# Designing a small binder for fatty acid-binding protein 1

Let's begin with an arginine. It sits on a strand of our target, fatty acid-binding protein 1 from Eumeta variegata, and in the starting model it hydrogen-bonds to the backbone of the binder's very last residue. Every structure and outcome here comes from computation, and none from a laboratory measurement.

Here is the target: MADFAGKLYKYDRSENIEAFLDSINVQGEARAGYINSRPDIKLVNNGDGSFTFDIILGERTISNTFKSGVEFDENMAGIMTTFTVESNKLVQVQKFPSGKVVTITREFSPTELKTVSTVEGWTGSATRYFKAA

And here is the starting binder, 68 residues in three helices: MDSEREVAESIKSLFPLSKELAKYARLLERLEELRRAGDEEGARRFREEHEREFREGFEFLQDRLARI

The predicted pose of the binder on its target:
């Protein structure tokens, strides 16, 4: 992960996003907003055993600071999230109050980031692709 | 366009209802009530009167969804 920390990955494209949104019951303007968003990604190694994962939406940035394998309440929203850092992979498991469990597997390379999202009980997957800036 | 009710139900089904999301859901429900009553001018005025609140609510929801 050290070779990819601090690098900006710019949104490129996605696959099967609509089916993913159906699996978690995201509808209406919320659905359209998600489909039309183009978030950029950065993972920062803080140097103290923690990481900061940034989702960049234009001038807004959504951040999670975490230690690998340690579950926390994401943004005080009741979403219990665990990030696991393994070599060039960042795996995120999100447990929602509804009982839904989303797993997001991110694989970093020098030129791209590939993100695969799955939902417990759903047989499909969604993919988002990003290019290193 | 999609029903404001559908968006409010999406919010409630996926996220715990915070103060910010509850406020946004109420705005959407009020707008839907005006439209169901056929009061399109009232709906337009309500949206204009609360433009900042609708924008802030939408952005808050999008920030939550971006985590997924």
């Amino acid at each position: 992960m050290a070779d990819f920390a601090g690098k900006l990955y710019k949104y490129d494209r996605s696959e099967n996003i609509e089916a993913f949104l159906d699996s978690i019951n995201v509808q209406g303007e919320a659905r359209a907003g998600y489909i039309n968003s183009r978030p950029d990604i950065k993972l920062v190694n803080n140097g103290d055993g923690s990481f900061t994962f940034d989702i960049i939406l234009g001038e807004r940035t959504i951040s999670n600071t975490f230690k690998s394998g340690v579950e926390f309440d994401e943004n005080m929203a009741g979403i219990m999230t665990t990030f696991t850092v393994e070599s060039n992979k960042l795996v995120q498991v999100q447990k929602f109050p509804s009982g839904k469990v989303v797993t997001i597997t991110r694989e970093f390379s020098p030129t791209e980031l590939k993100t695969v999202s799955t939902v417990e009980g759903w047989t499909g997957s969604a993919t988002r692709y990003f290019k290193a800036a | 366009m999609d029903s404001e009710r559908e968006v409010a139900e999406s919010i409630k089904s996926l996220f715990p209802l915070s103060k910010e999301l509850a406020k946004y859901a109420r705005l959407l429900e009020r707008l839907e009530e005006l439209r169901r009553a056929g009061d399109e001018e009232g709906a337009r005025r309500f949206r204009e009167e609360h433009e900042r609140e609708f924008r802030e609510g939408f952005e808050f929801l999008q920030d939550r969804l971006a985590r997924i």

That arginine is the target's Arg128. The binder's third helix reaches toward it, while the first helix lies along the target loop from Asn25 to Gly28. Each trial alters the baseline, meaning the best design so far.

## The third helix and the target's strands

In trial 1, the complex carrying P16D+D63Y is predicted to be far less stable than the baseline, and no reliable pose emerges. The binder's Pro16 normally rests against the target's Ala77 and Pro97, and its Asp63 forms a salt bridge with the target's Arg60. Putting a charge in that nonpolar contact could be costly, as could removing the salt bridge.

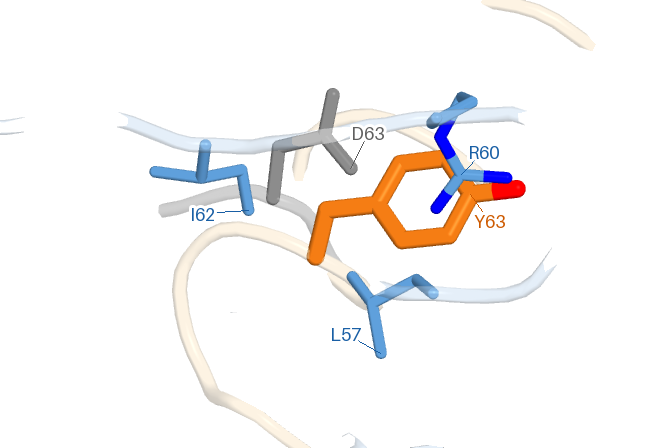
D63Y, overlaid on the earlier pose near Arg60 and Ile62, with old side chains gray, new ones orange and target residues blue. Here and below, any dashes link polar atoms that lie close in one sampled model; the text goes by what most predictions agree on, which may be fewer bonds.

In trial 2, the binder bearing A66G+R67Q underperforms the baseline in the prediction. Glutamine still lies against the target's Ile62 and Glu74, but loses arginine's salt bridge to Glu74 and hydrogen bond to Asn64. Glycine, replacing an alanine that only grazes the target, may also loosen the helix.

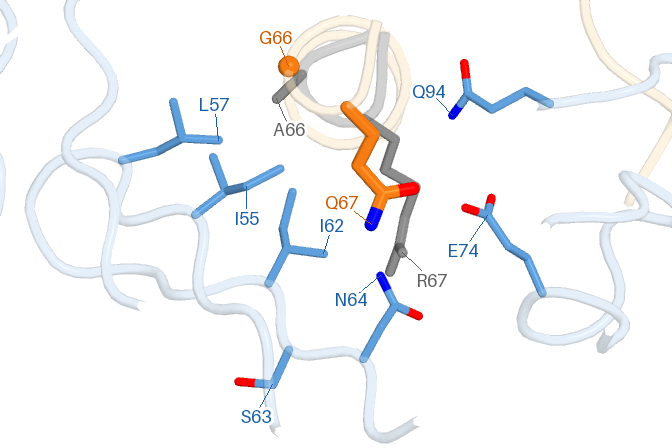
A66G+R67Q near the target's Ile55, Asn64 and Glu74.

Trial 3, L65G+R67Q, seems to hurt predicted binding badly, leaving the pose uncertain. It removes the same positive charge, along with the leucine that covers the target's Val26 and Ala30. Set beside trial 2, this suggests that the binder misses Leu65 more than Ala66.

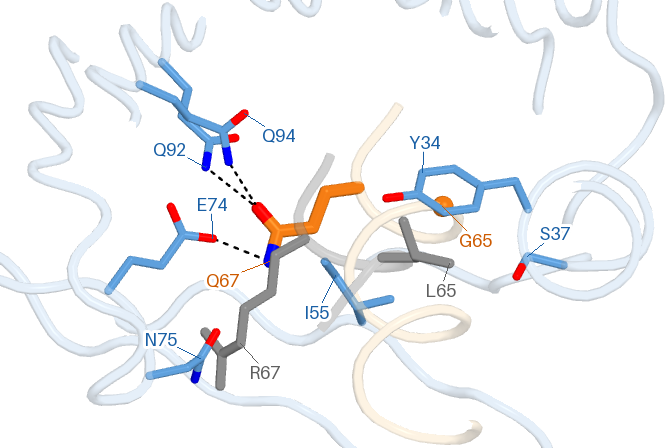
L65G+R67Q with the target's Tyr34, Glu74 and Gln94.

## The first helix and the target's loop

With S10K+A66S in trial 4, the binder is predicted to bind much less tightly, and cannot be placed with confidence. Its Ser10 ordinarily hydrogen-bonds to the target backbone at Asn25 and Gln27, a close approach that probably suits lysine poorly. Serine at 66 also brings a polar group near the target's Ile55, Leu57 and Ile62.

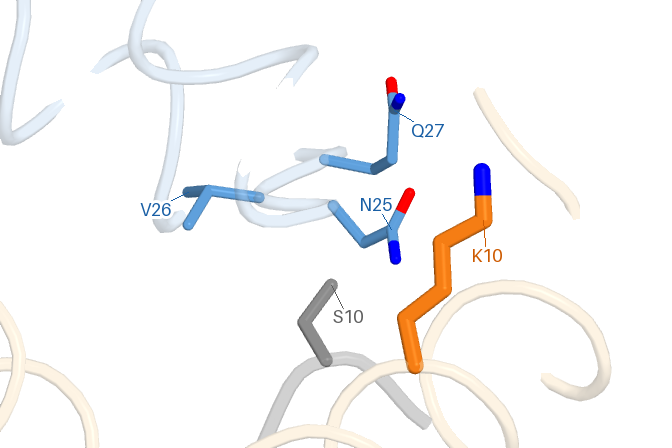
S10K beside the target's Asn25, Val26 and Gln27.

Carrying V7Y+S10H, the modelled complex in trial 5 appears less stable, again without a dependable pose. The binder's Val7 sits against the target's Gly28 and Glu29, so two rings now replace small side chains along one face of the helix. Crowding is a plausible explanation.

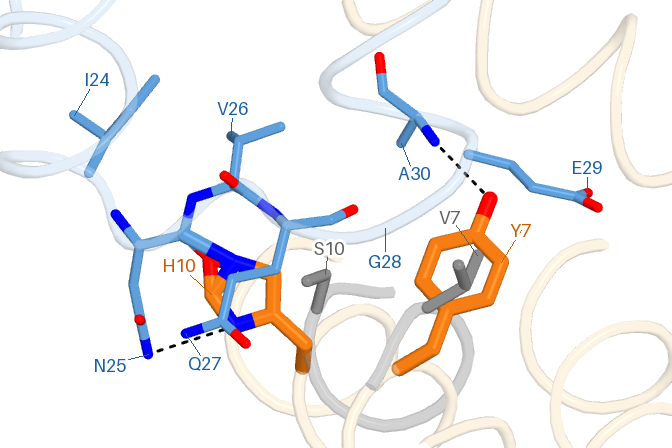
V7Y+S10H along the target's Asn25 to Ala30.

## The target's helix and the binder's loop

The binder bearing L17G+Q62M, in trial 6, is predicted to outperform the baseline by a wide margin. Gln62 touches the target's Gly33 and hydrogen-bonds to the Tyr34 backbone; methionine gives up that bond and lies across Ala30, Gly33 and Tyr34. A flexible, nonpolar chain seems suited to this patch of helix. Position 17 has no lasting target contact, but glycine may let the binder's loop resettle, since nearby Ser13 and Leu14 now reach the target's Ser98 and Lys100. Both substitutions enter the baseline, and we cannot divide the credit.

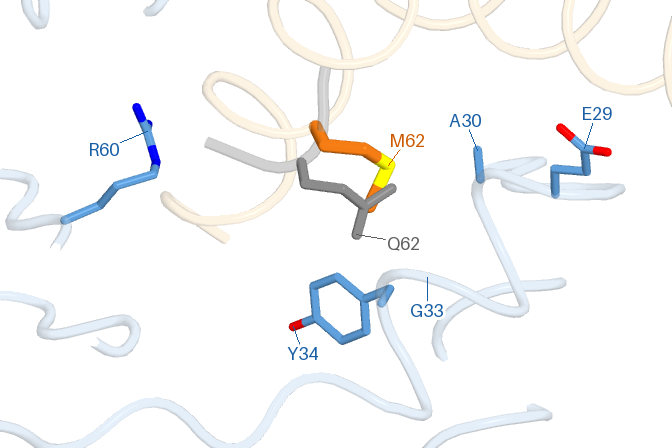
Q62M with the target's Ala30, Gly33 and Tyr34.

In trial 7, F15L+M62R seems to hurt considerably in the model. Arginine abandons methionine's packing and brings its positive charge close to the target's Arg60, which probably repels it. Leucine at 15 keeps the target's Ile79 and Phe96 but loses Pro97.

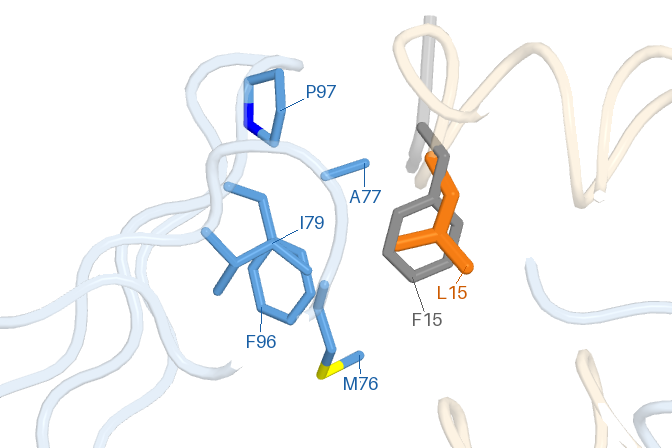
F15L near the target's Ile79, Phe96 and Pro97.

With R64W+R67H in trial 8, predicted binding is much weaker. Tryptophan trades a contact with the target's Ala77 for Val26, Ile79 and Phe96, and histidine hydrogen-bonds to the target's Asn64 and Glu74. But the Glu74 salt bridge disappears, and the binder's Ile68 pulls away from the target's Ile24 and Phe96. The new packing apparently cannot make up for these losses.

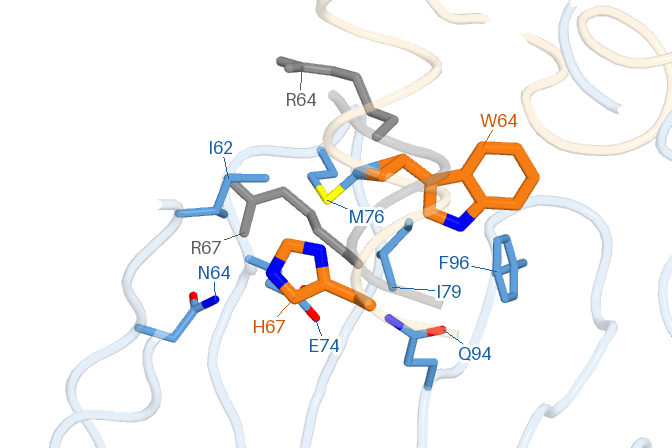
R64W+R67H among the target's Glu74, Ile79 and Phe96.

Carrying E6Q+F15Y, the complex in trial 9 is computed to be more stable, and this pair is carried forward. Glutamine keeps glutamate's contacts with the target's Gln27 and Gly28; shedding a negative charge near the target's Glu29 may help. Tyrosine retains only Ile79 of phenylalanine's partners, so its contacts do not explain the gain. Elsewhere, the binder's Val7 and Leu65 meet the target's Ala30, and its Arg67 regains the bond to the target's Asn64.

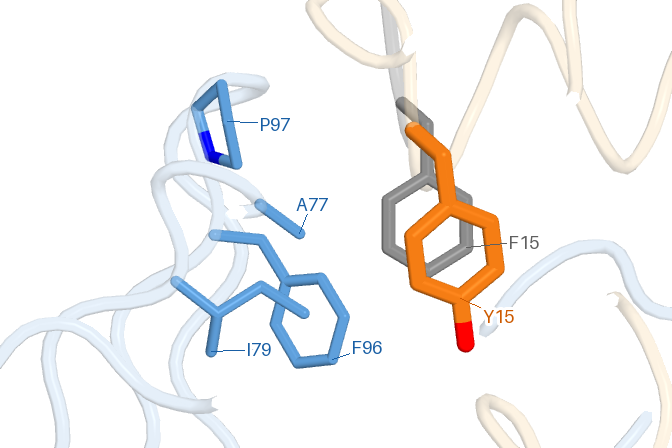
F15Y near the target's Ile79, Phe96 and Pro97.

## The hydrophobic cluster and the neighboring loop

In trial 10, the binder bearing L14F+R67F falls far below the baseline in the prediction, with no trustworthy pose. Phenylalanine at 67 offers neither a salt bridge to the target's Glu74 nor a side-chain hydrogen bond to its Asn64. At 14, the larger ring may fit poorly where leucine meets the target's Phe96.

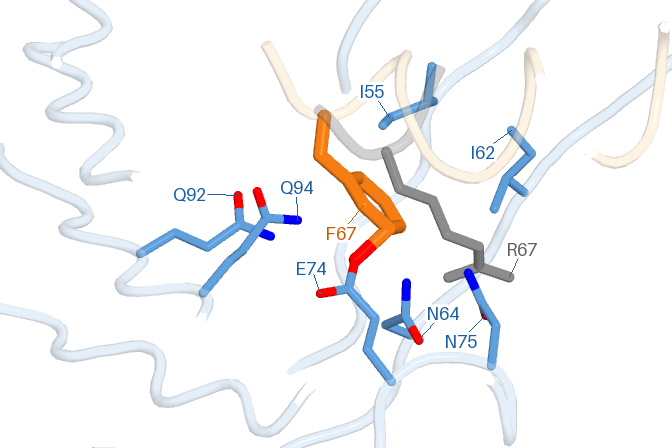
R67F with the target's Ile62, Asn64 and Glu74.

Trial 11, Q6N+S10N, seems to hurt the modelled interaction severely. Both asparagines merely brush the target loop: the packing at 6 fades, and Ser10's backbone-directed hydrogen bonds vanish. Between them, the binder's Val7 loses the target's Gly28, Glu29 and Ala30. Polarity alone seems insufficient here without the matching reach and shape.

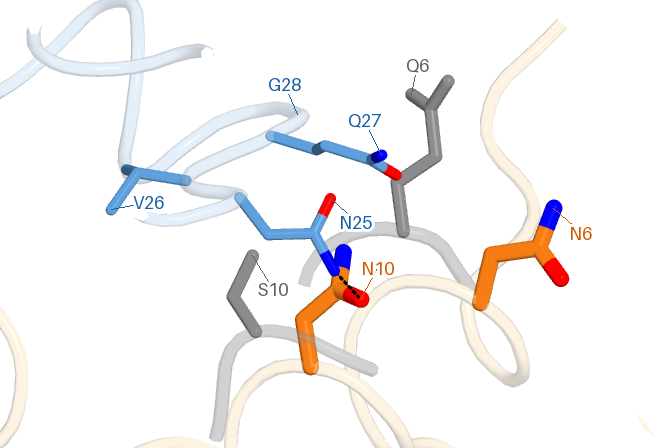
Q6N+S10N along the target's Asn25 to Gly28.

With S13K+I68D in trial 12, the binder is expected to bind far less tightly, and its position is unresolved. Ile68 normally nestles among the target's Phe20, Ile24 and Phe96, where burying an aspartate should be expensive. Lysine also replaces a small serine lying against the target's Asn25, and may share the blame.

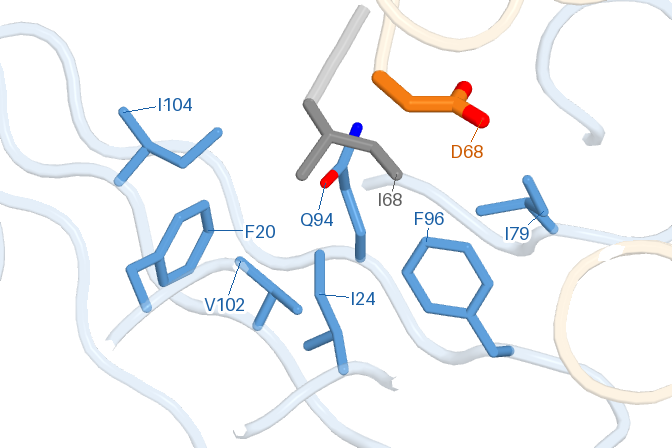
I68D, overlaid on the earlier pose among the target's Phe20, Ile24 and Phe96.

## Around the target's Gln27 and Ala30

Carrying Q6Y+L61M, the predicted complex in trial 13 appears much less stable. Methionine packs against the target's Glu29 and Ala30, whereas leucine only skims Ala30. However, tyrosine makes no lasting contact, and the binder's Ser10 loses its bond to the target's Asn25. The loosened hold on the loop may outweigh the added packing.

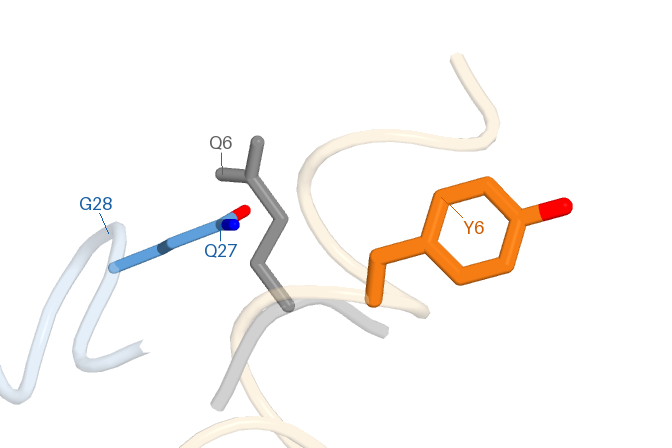
Q6Y beside the target's Gln27 and Gly28.

The binder bearing Q6E+L61N, in trial 14, is predicted to underperform substantially. The restored glutamate scarcely reaches the target's Gln27, and the binder's Val7 leaves Glu29 and Ala30. Asparagine, like leucine, hardly meets Ala30. Since earlier baselines tolerate Glu6, I suspect that losing Leu61 also matters, perhaps through the binder's own packing.

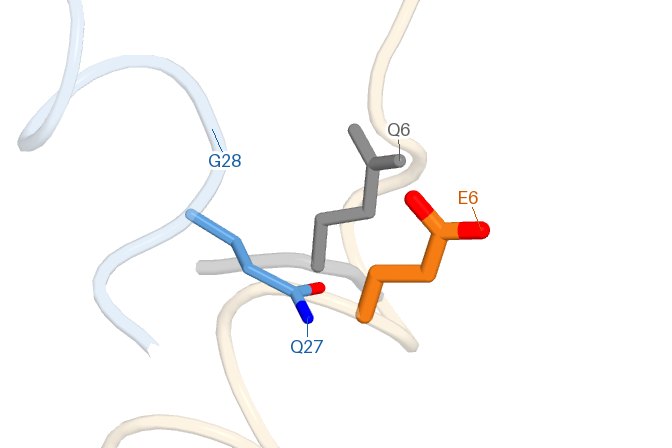
Q6E next to the target's Gln27 and Gly28.

In trial 15, S3A+L61R seems to do heavy damage to predicted binding. Arginine hydrogen-bonds to the target's Gln27 backbone and packs against Ala30, while alanine loses serine's faint contact with Gly28 and Glu29. The binder's Gln6 and Val7 both lose contacts, suggesting that the new bond comes at the first helix's expense.

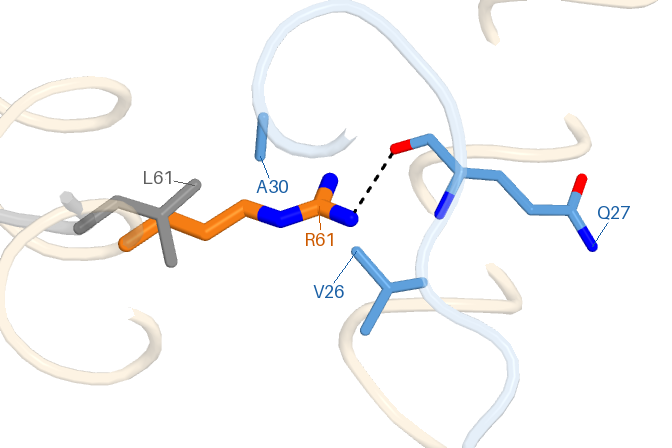
L61R with the target's Val26, Gln27 and Ala30.

## Across the three helices

With R64W+R67H, applied to the current baseline in trial 16, predicted binding is again much weaker. Tryptophan meets the target's Val26 but loses arginine's hydrogen bond to the Asn75 backbone. Histidine hydrogen-bonds to the target's Glu74, yet forfeits the salt bridge and the bond to Asn64. A shorter, mostly neutral side chain seems a poor stand-in, although tryptophan could also be responsible.

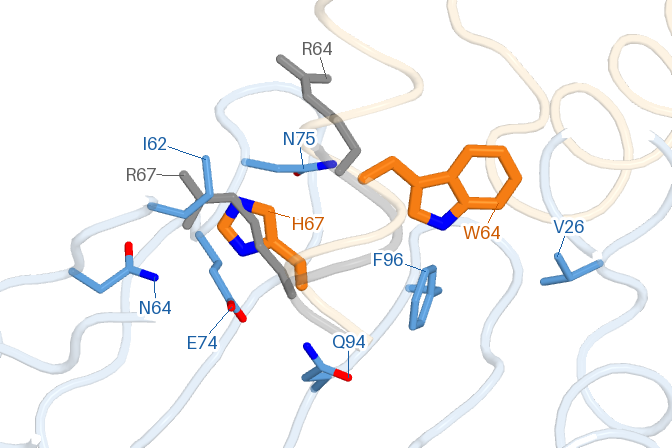
R64W+R67H with the target's Val26, Glu74 and Asn75.

Carrying V7I+E9Q, the complex in trial 17 appears less stable in the model. Isoleucine keeps only the target's Glu29, losing valine's contacts with Gly28 and Ala30, while position 9 stays at the fringe of Asn25 and Gln27. Even one extra carbon may spoil this close fit.

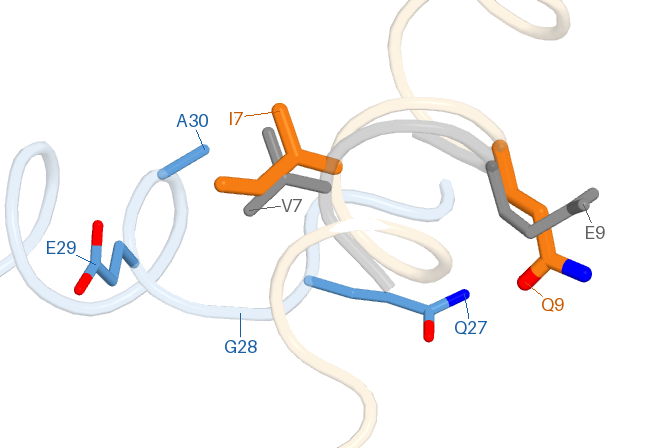
V7I+E9Q along the target's Gln27 to Ala30.

The binder bearing A22M+E32A, in trial 18, is predicted to outperform the baseline and takes its place. Both positions lie in the second helix, with no sustained target contact before or after, and the binder's Leu65 even loses the target's Ala30. The contacts leave this gain unexplained; an effect on the binder's own fold is possible.

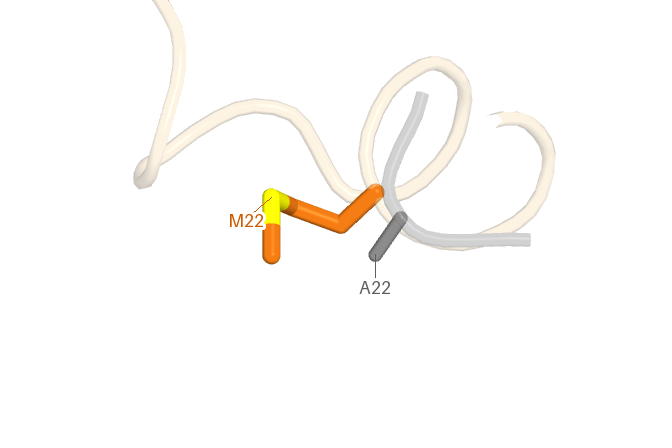
A22M, with no target residue close enough to draw.

In trial 19, F58N+M62S seems to hurt predicted binding. The binder's Phe58 rests on the target's Glu29, and its Met62 on Ala30 and Gly33; neither small, polar replacement keeps a lasting contact. Leu65 recovers Ala30, but that apparently falls short of compensating.

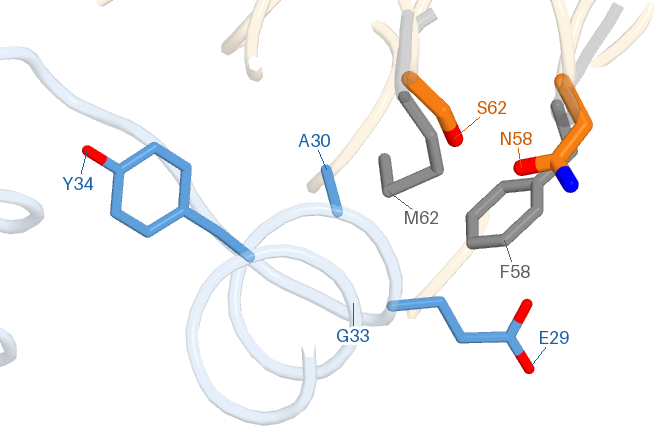
F58N+M62S with the target's Glu29, Ala30 and Gly33.

## What the target asks of a binder

The best design comes from trial 18 and combines E6Q+F15Y+L17G+A22M+E32A+Q62M. Its interface is modelled with confidence, and it is predicted to bind far better than the start.

Here is its sequence: MDSERQVAESIKSLYPGSKELMKYARLLERLAELRRAGDEEGARRFREEHEREFREGFEFLMDRLARI

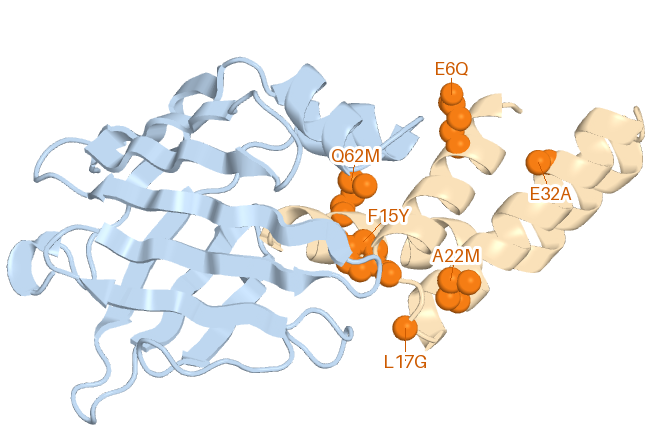
The final complex, target pale blue and binder pale orange, with side chains that differ from the start as orange spheres.

Because substitutions come in pairs, each preference is an inference. At the binder's tail, the predictions favor hydrophobic Ile68 among the target's Phe20, Ile24 and Phe96, with its backbone bonded to Tyr34 and Arg128. They favor complementary charges nearby: Arg67 for the target's Glu74, and Asp63 for its Arg60. Along the third helix, they favor nonpolar Phe58, Met62 and Leu65 over the target's Glu29, Ala30, Gly33 and Val26, with Leu61 retained.

On the binder's first helix, the predictions favor Gln6, compact Val7 and a small hydrogen-bonding Ser10 against the target's loop. The binder's Leu14, Tyr15 and Pro16 then cover the target's Phe96, Ile79 and Pro97.

The things to avoid, by these predictions, are larger side chains at binder positions 7 and 10, positive charge at 62, negative charge at 68, and losing the arginine at 67, even when the variant picks up new contacts elsewhere.